Scientist: The target is the small subunit of 2-halobenzoate 1,2-dioxygenase.

Its sequence is: MTSLESSYLDVVAFIFREARLLDDRSWDEWLECYDPEAVFWMPCWDDADTLVDDPRKHVSLIYYSDRMGLEDRVFRLRSERSGASTPEPRTTHNIANVEILERTERQIEARFNWHTMNYRYKLLDHYFGTSFYTLKVSSSGLSILNKKVVLKNDLIHQVIDVYHV

The starting minibinder is: MDLDEVVAAVRRQYRRYAPRLPALNLQLPAEIGESVAAEVGESRDTPEVRRILEEEGADEALLLPDGVVLAKFGGNYELYVPPEPR

Predicted structure:
Amino acid sequence: MTSLESSYLDVVAFIFREARLLDDRSWDEWLECYDPEAVFWMPCWDDADTLVDDPRKHVSLIYYSDRMGLEDRVFRLRSERSGASTPEPRTTHNIANVEILERTERQIEARFNWHTMNYRYKLLDHYFGTSFYTLKVSSSGLSILNKKVVLKNDLIHQVIDVYHV
Amino acid sequence: MDLDEVVAAVRRQYRRYAPRLPALNLQLPAEIGESVAAEVGESRDTPEVRRILEEEGADEALLLPDGVVLAKFGGNYELYVPPEPR
Repeated sequence: MTSLESSYLDVVAFIFREARLLDDRSWDEWLECYDPEAVFWMPCWDDADTLVDDPRKHVSLIYYSDRMGLEDRVFRLRSERSGASTPEPRTTHNIANVEILERTERQIEARFNWHTMNYRYKLLDHYFGTSFYTLKVSSSGLSILNKKVVLKNDLIHQVIDVYHV
Repeated sequence: MDLDEVVAAVRRQYRRYAPRLPALNLQLPAEIGESVAAEVGESRDTPEVRRILEEEGADEALLLPDGVVLAKFGGNYELYVPPEPR
């Protein structure tokens, strides 16, 4: 089944590239991975250690209902208003265990485990979890329609941003 | 959620994610953010509110109870949650 094999390899390549673009701070190319209407959501855990299931009813660690929010976040990352000598974070995103959950002619749903090492201010931080992507399939390739990021560690030392996940 | 519920929720999330020293930033849904902003109306001018407006570039920033600041960036609402007093 070459089409199934090709689909899996295309999904893996896309996920690896999206993560690399974050590590390389290739912001314009990273944004182009996202459909203009893409949702980016990093839910919080509730009081009963259950993942919040509706971003419209509760606070989130990150939530953008379309790509404009991501574009604004990238603009703020590039445009430091304080003129600070603040060092840039250095990250590596490690991606594993990619699975295709569902596939149609127009969409692919996938999940994968991730681990980001972040180095900033002479401190090493780790973030890890599982992400769920809905990918749009078109003649130009794959793009993200939905990125749900489940952060599994609840100890953080810095404000979480898009490049941590 | 109303204002009191938002403040309570962000404090629960702070205790989960950043229980000691670092501040925590969260996001509210736009409809809840608009409702909370309307309920608050006007806000005291504080150094943190000014920093968020001037240094972070927020379109609006409002001081909520417990030192939380609600900031608007385009159509999105972010919450800046300071450390709890000890």

Colleague: All structures and outcomes here are computed predictions, untested by experiment.

Scientist: What does Y17Q do in the binder's first helix?

Colleague: It is predicted to be neutral, so the starting design remains the parent, our running best. Tyrosine rests against target C44, L61, D154 and I156 and hydrogen-bonds to the W45 backbone. Glutamine packs only against D154, but keeps the main-chain bond to I156 and adds a bond to the D154 backbone, which may compensate.

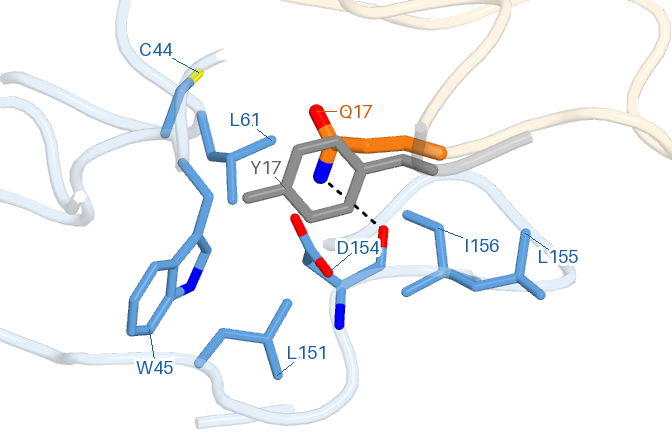
Binder Y17Q near target C44, W45, L61, D154 and I156, with the old side chain gray, the new one orange and target residues blue. These views use one predicted model apiece and draw its polar contacts as dashes; some don't hold up in repeat predictions, and the text doesn't count them.

Scientist: And Y17V, with M1A at the N-terminus?

Colleague: That pair underperforms in silico. Valine keeps the target D154 contact and I156 backbone bond, but lacks tyrosine's reach and glutamine's extra bond. Alanine also loses methionine's contact with target H58, so either change could be responsible.

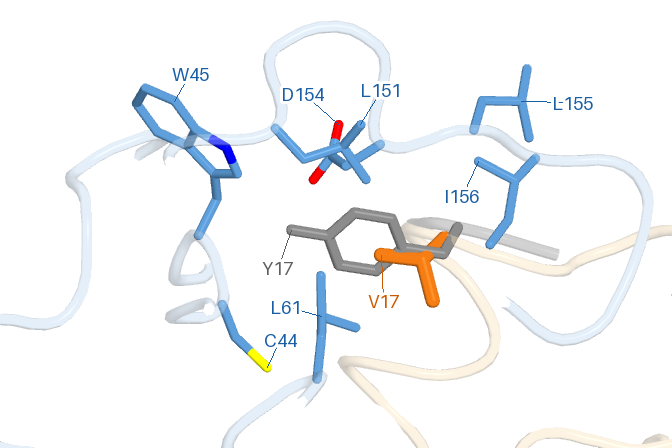
Binder Y17V near target C44, W45, L61, D154 and I156.

Scientist: What about Q27H, in the first strand?

Colleague: It is predicted to be beneficial and becomes the parent. Like glutamine, histidine pairs its backbone with target S60, lies against I62, Y63 and Y64, and bonds to the Y63 backbone. Binder P29 gains a contact with target P55. The rigid ring may fit this strand surface better, though its own contacts don't explain the gain.

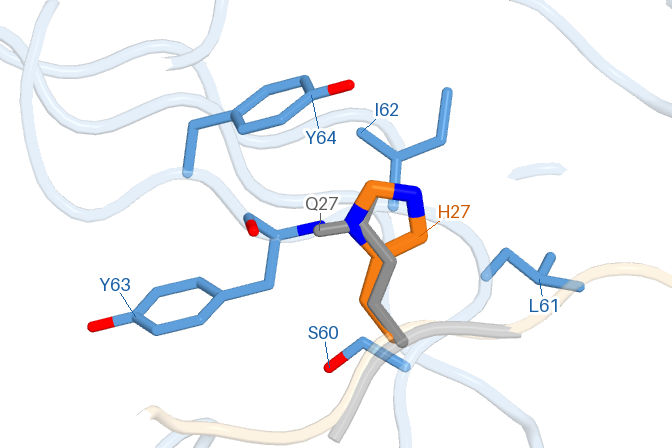
Binder Q27H beside target S60 through Y64.

Scientist: How does H27I compare?

Colleague: The predicted effect is negative, so histidine stays. Isoleucine keeps the pairing with target S60 but loses the Y64 contact and the bond to the Y63 backbone, which a hydrocarbon side chain cannot make. Those losses may outweigh a new salt bridge from binder E78 to target R73.

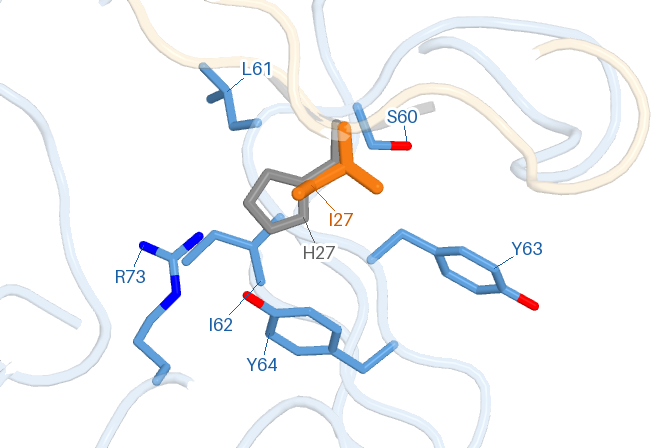
Binder H27I with target S60 through Y64 and R73.

Scientist: What happens with Y80Q, in the fourth strand?

Colleague: The model finds little difference, and the parent stands. Both side chains only graze target R76, so there seems little to lose.

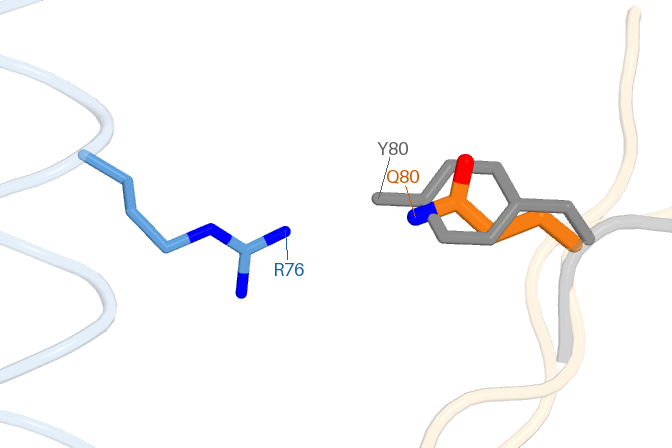
Binder Y80Q near target R76.

Scientist: And Y80W together with the loop change A23L?

Colleague: This trial outperforms the parent in silico, and both changes carry forward. Tryptophan's larger ring reaches target A84 and V159, while leucine, like alanine, only brushes V159. Binder E55 and E56 also gain hydrogen bonds, to target G83 and to R76 and S82 respectively. Added nonpolar contact may help, but neither change is tested alone.

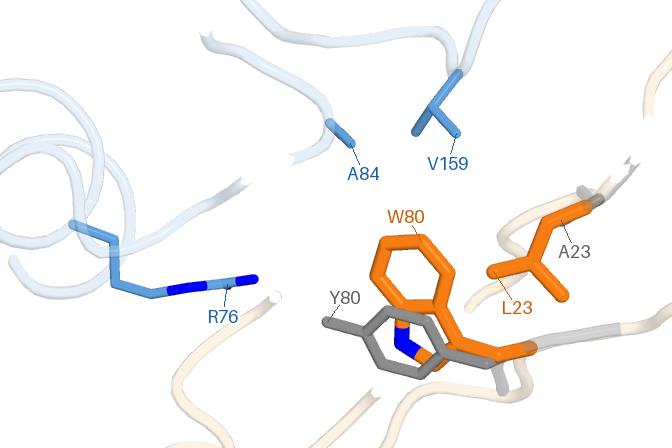
Binder Y80W and A23L with target R76, A84 and V159.

Scientist: What of L21A in that loop, with L26F in the first strand?

Colleague: Together they are predicted to be neutral and aren't kept. Alanine gives up target H157 and Q158, while phenylalanine retains L61 and adds C44. Binder R20 and P22 now meet target H157, so gains and losses may cancel.

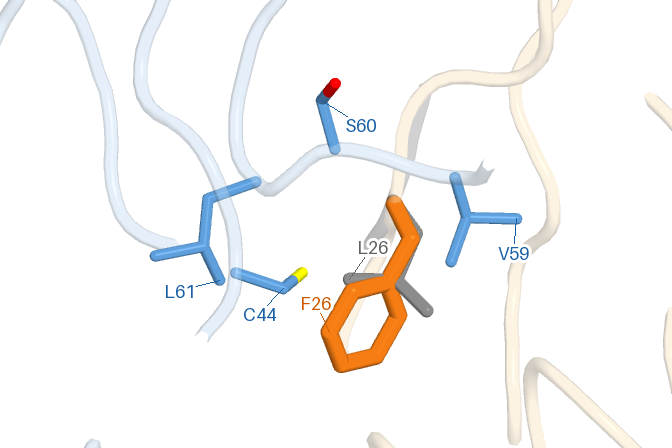
Binder L26F among target C44, V59, S60 and L61.

Scientist: How about P29R, after the first strand, with E56S in the third helix?

Colleague: That variant is far less likely to bind, by the model, and is dropped. In the parent, the proline sits against target R56 and H58, and the glutamate hydrogen-bonds along target S82 to A84. The variant can't be placed reliably, so its contacts are unknown. Losing proline's rigidity, adding positive charge near target R56 or removing glutamate's bonds could each contribute.

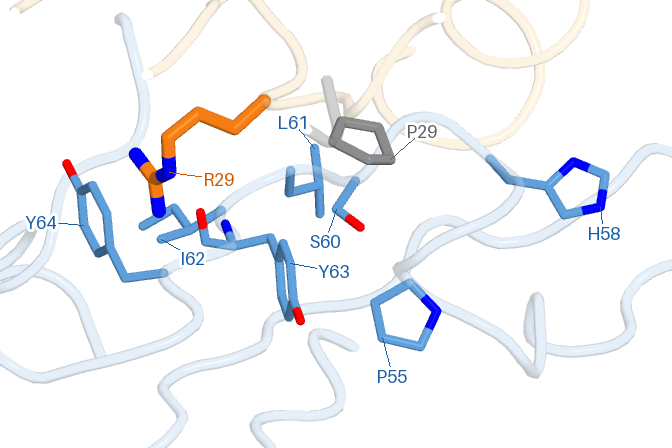
Binder P29R, overlaid on the parent's pose, near target P55, H58 and S60 through Y64.

Scientist: What does F73E do in the third strand?

Colleague: It comes out level in silico, leaving the parent unchanged. Glutamate lies against target R76 as phenylalanine does and adds a salt bridge, while binder E56 loses its backbone bond to that arginine. The cost of taking charges out of water may offset the new pairing.

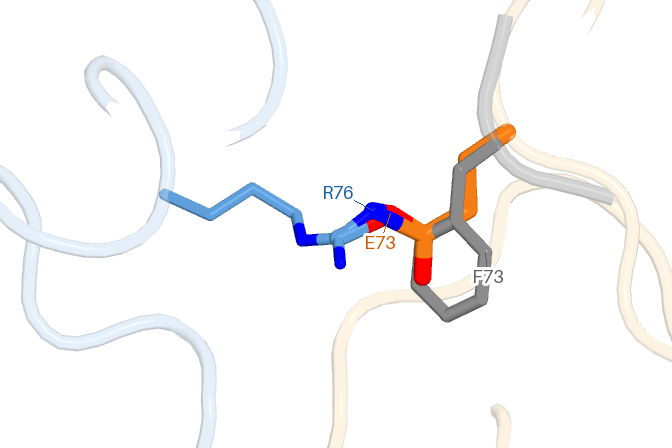
Binder F73E beside target R76.

Scientist: And going back to glutamine with H27Q?

Colleague: The reversal is predicted to be deleterious. Glutamine preserves histidine's contacts and even adds hydrogen bonds to target Y64 and R73, although binder E56 loses its bond to target R76. Histidine stays, now favored in two backgrounds. Extra hydrogen bonds alone don't make a better design.

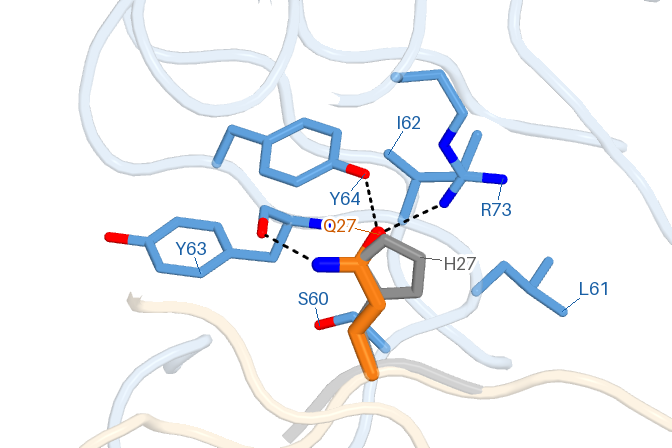
Binder H27Q with target S60 through Y64 and R73.

Scientist: What about E56P with F73R?

Colleague: They underperform the parent in silico. Proline touches target F75 but gives up glutamate's hydrogen bonds, and may strain its helix. Arginine puts a positive charge beside target R76, where the aromatic and acidic residues are tolerated. Either could account for the decline.

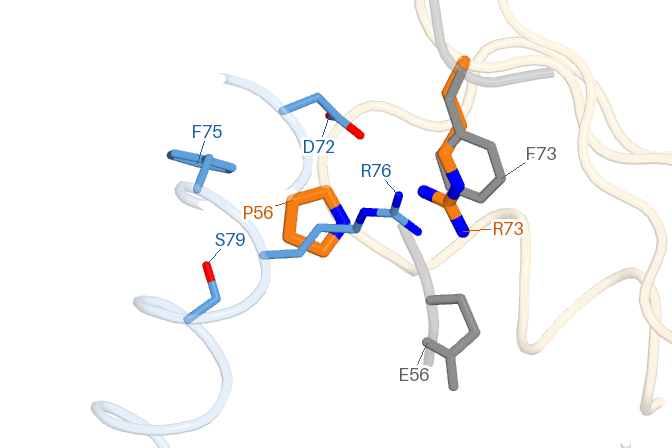
Binder E56P and F73R, with the parent overlaid on the new pose, near target D72, F75, R76 and S79.

Scientist: How do V10A in the first helix and N25I in the first strand fare?

Colleague: Their predicted effect is positive, making this the new parent. Isoleucine meets target V159 as asparagine does, but offers a better nonpolar match. Alanine loses valine's faint touch on target V59, while binder A9 and L26 settle against that residue. Either adjustment may help, and the gain comes despite lost hydrogen bonds from binder E55 and E56.

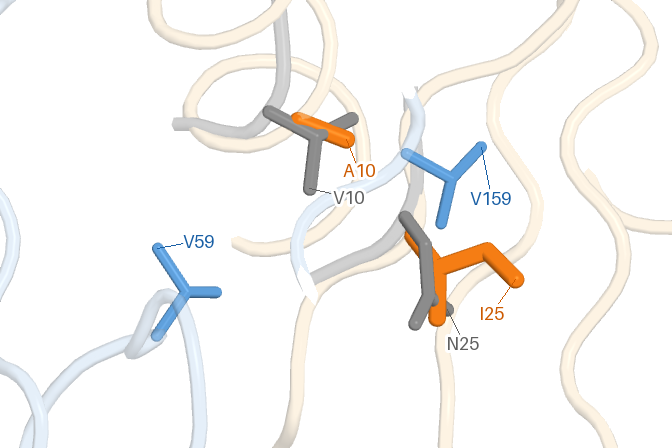
Binder N25I and V10A with target V59 and V159.

Scientist: And the loop changes A18I and L21Y?

Colleague: By the model, that design is less likely to bind, so it is set aside. Isoleucine only skims target D154 to I156. Tyrosine trades leucine's packing along target I156 to Q158 for a V159 contact and a backbone bond to H157. Binder Y17 and P19 lose target C44 and L155 respectively, suggesting that the added bulk shifts the loop.

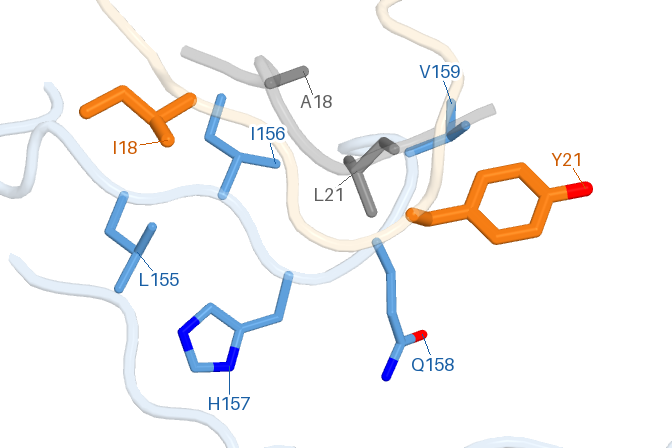
Binder L21Y and A18I along target L155 through V159.

Scientist: What does Q13L in the first helix do alongside F73Y?

Colleague: The predicted effect is neutral, and neither is retained. Leucine keeps target C44 and exchanges a bond to the W45 backbone for contact with V59, perhaps an even trade. Tyrosine rests against target R76 much as phenylalanine does.

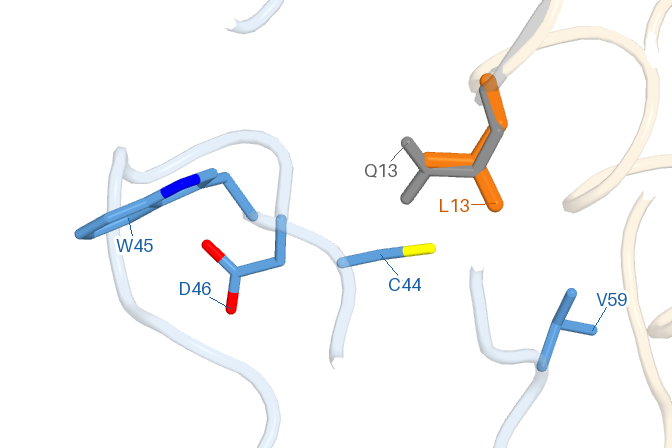
Binder Q13L near target C44, W45, D46 and V59.

Scientist: And L26V with I32E, in the second helix?

Colleague: They match the parent in silico, so it stays. Valine keeps target V59 and touches S60 instead of L61. Glutamate lies against target R56, without a salt bridge, where isoleucine meets K57. The contacts seem to move without much net change.

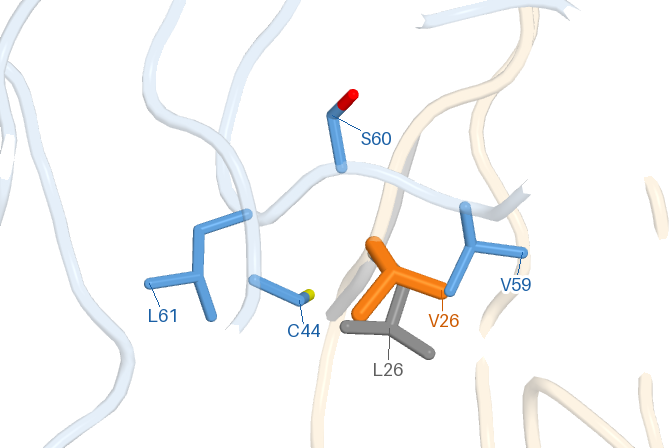
Binder L26V among target C44, V59, S60 and L61.

Scientist: Which design is best overall?

Colleague: The one carrying V10A, A23L, N25I, Q27H and Y80W, which is predicted to be far better than the start and has a confidently modelled interface.

Its sequence is: MDLDEVVAAARRQYRRYAPRLPLLILHLPAEIGESVAAEVGESRDTPEVRRILEEEGADEALLLPDGVVLAKFGGNYELWVPPEPR

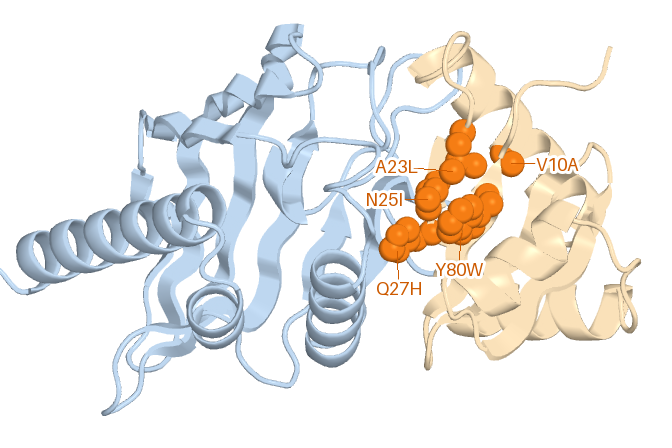
The final complex, with the target pale blue, the binder pale orange and side chains that differ from the start as orange spheres.

Scientist: So what does this target want from a binder?

Colleague: The predictions favor a strand that pairs with target S60 and sets binder H27 against target I62 to Y64. Histidine over glutamine or isoleucine there is the best-isolated preference. In the first helix, binder R12 and R16 form salt bridges to the target's acidic D47, D49 and D154, though neither arginine is varied. Binder Q13 and Y17 cover target C44 and bond to W45, with glutamine tolerated at 17.

The favored design also has nonpolar side chains at binder 19, 21, 23 and 25 along target L155 to V159, and at binder 26 against target V59 and L61. Binder W80 arrives in a beneficial pair but has no steady contact in the final complex. Target R76 accepts an aromatic or acidic partner at binder 73 and pairs with binder E78.

The predictions disfavor P29R with E56S most strongly. They also argue against proline at binder 56 with arginine at 73, extra bulk at 18 and 21, and trimming both 1 and 17, with each warning resting on the pair of changes together.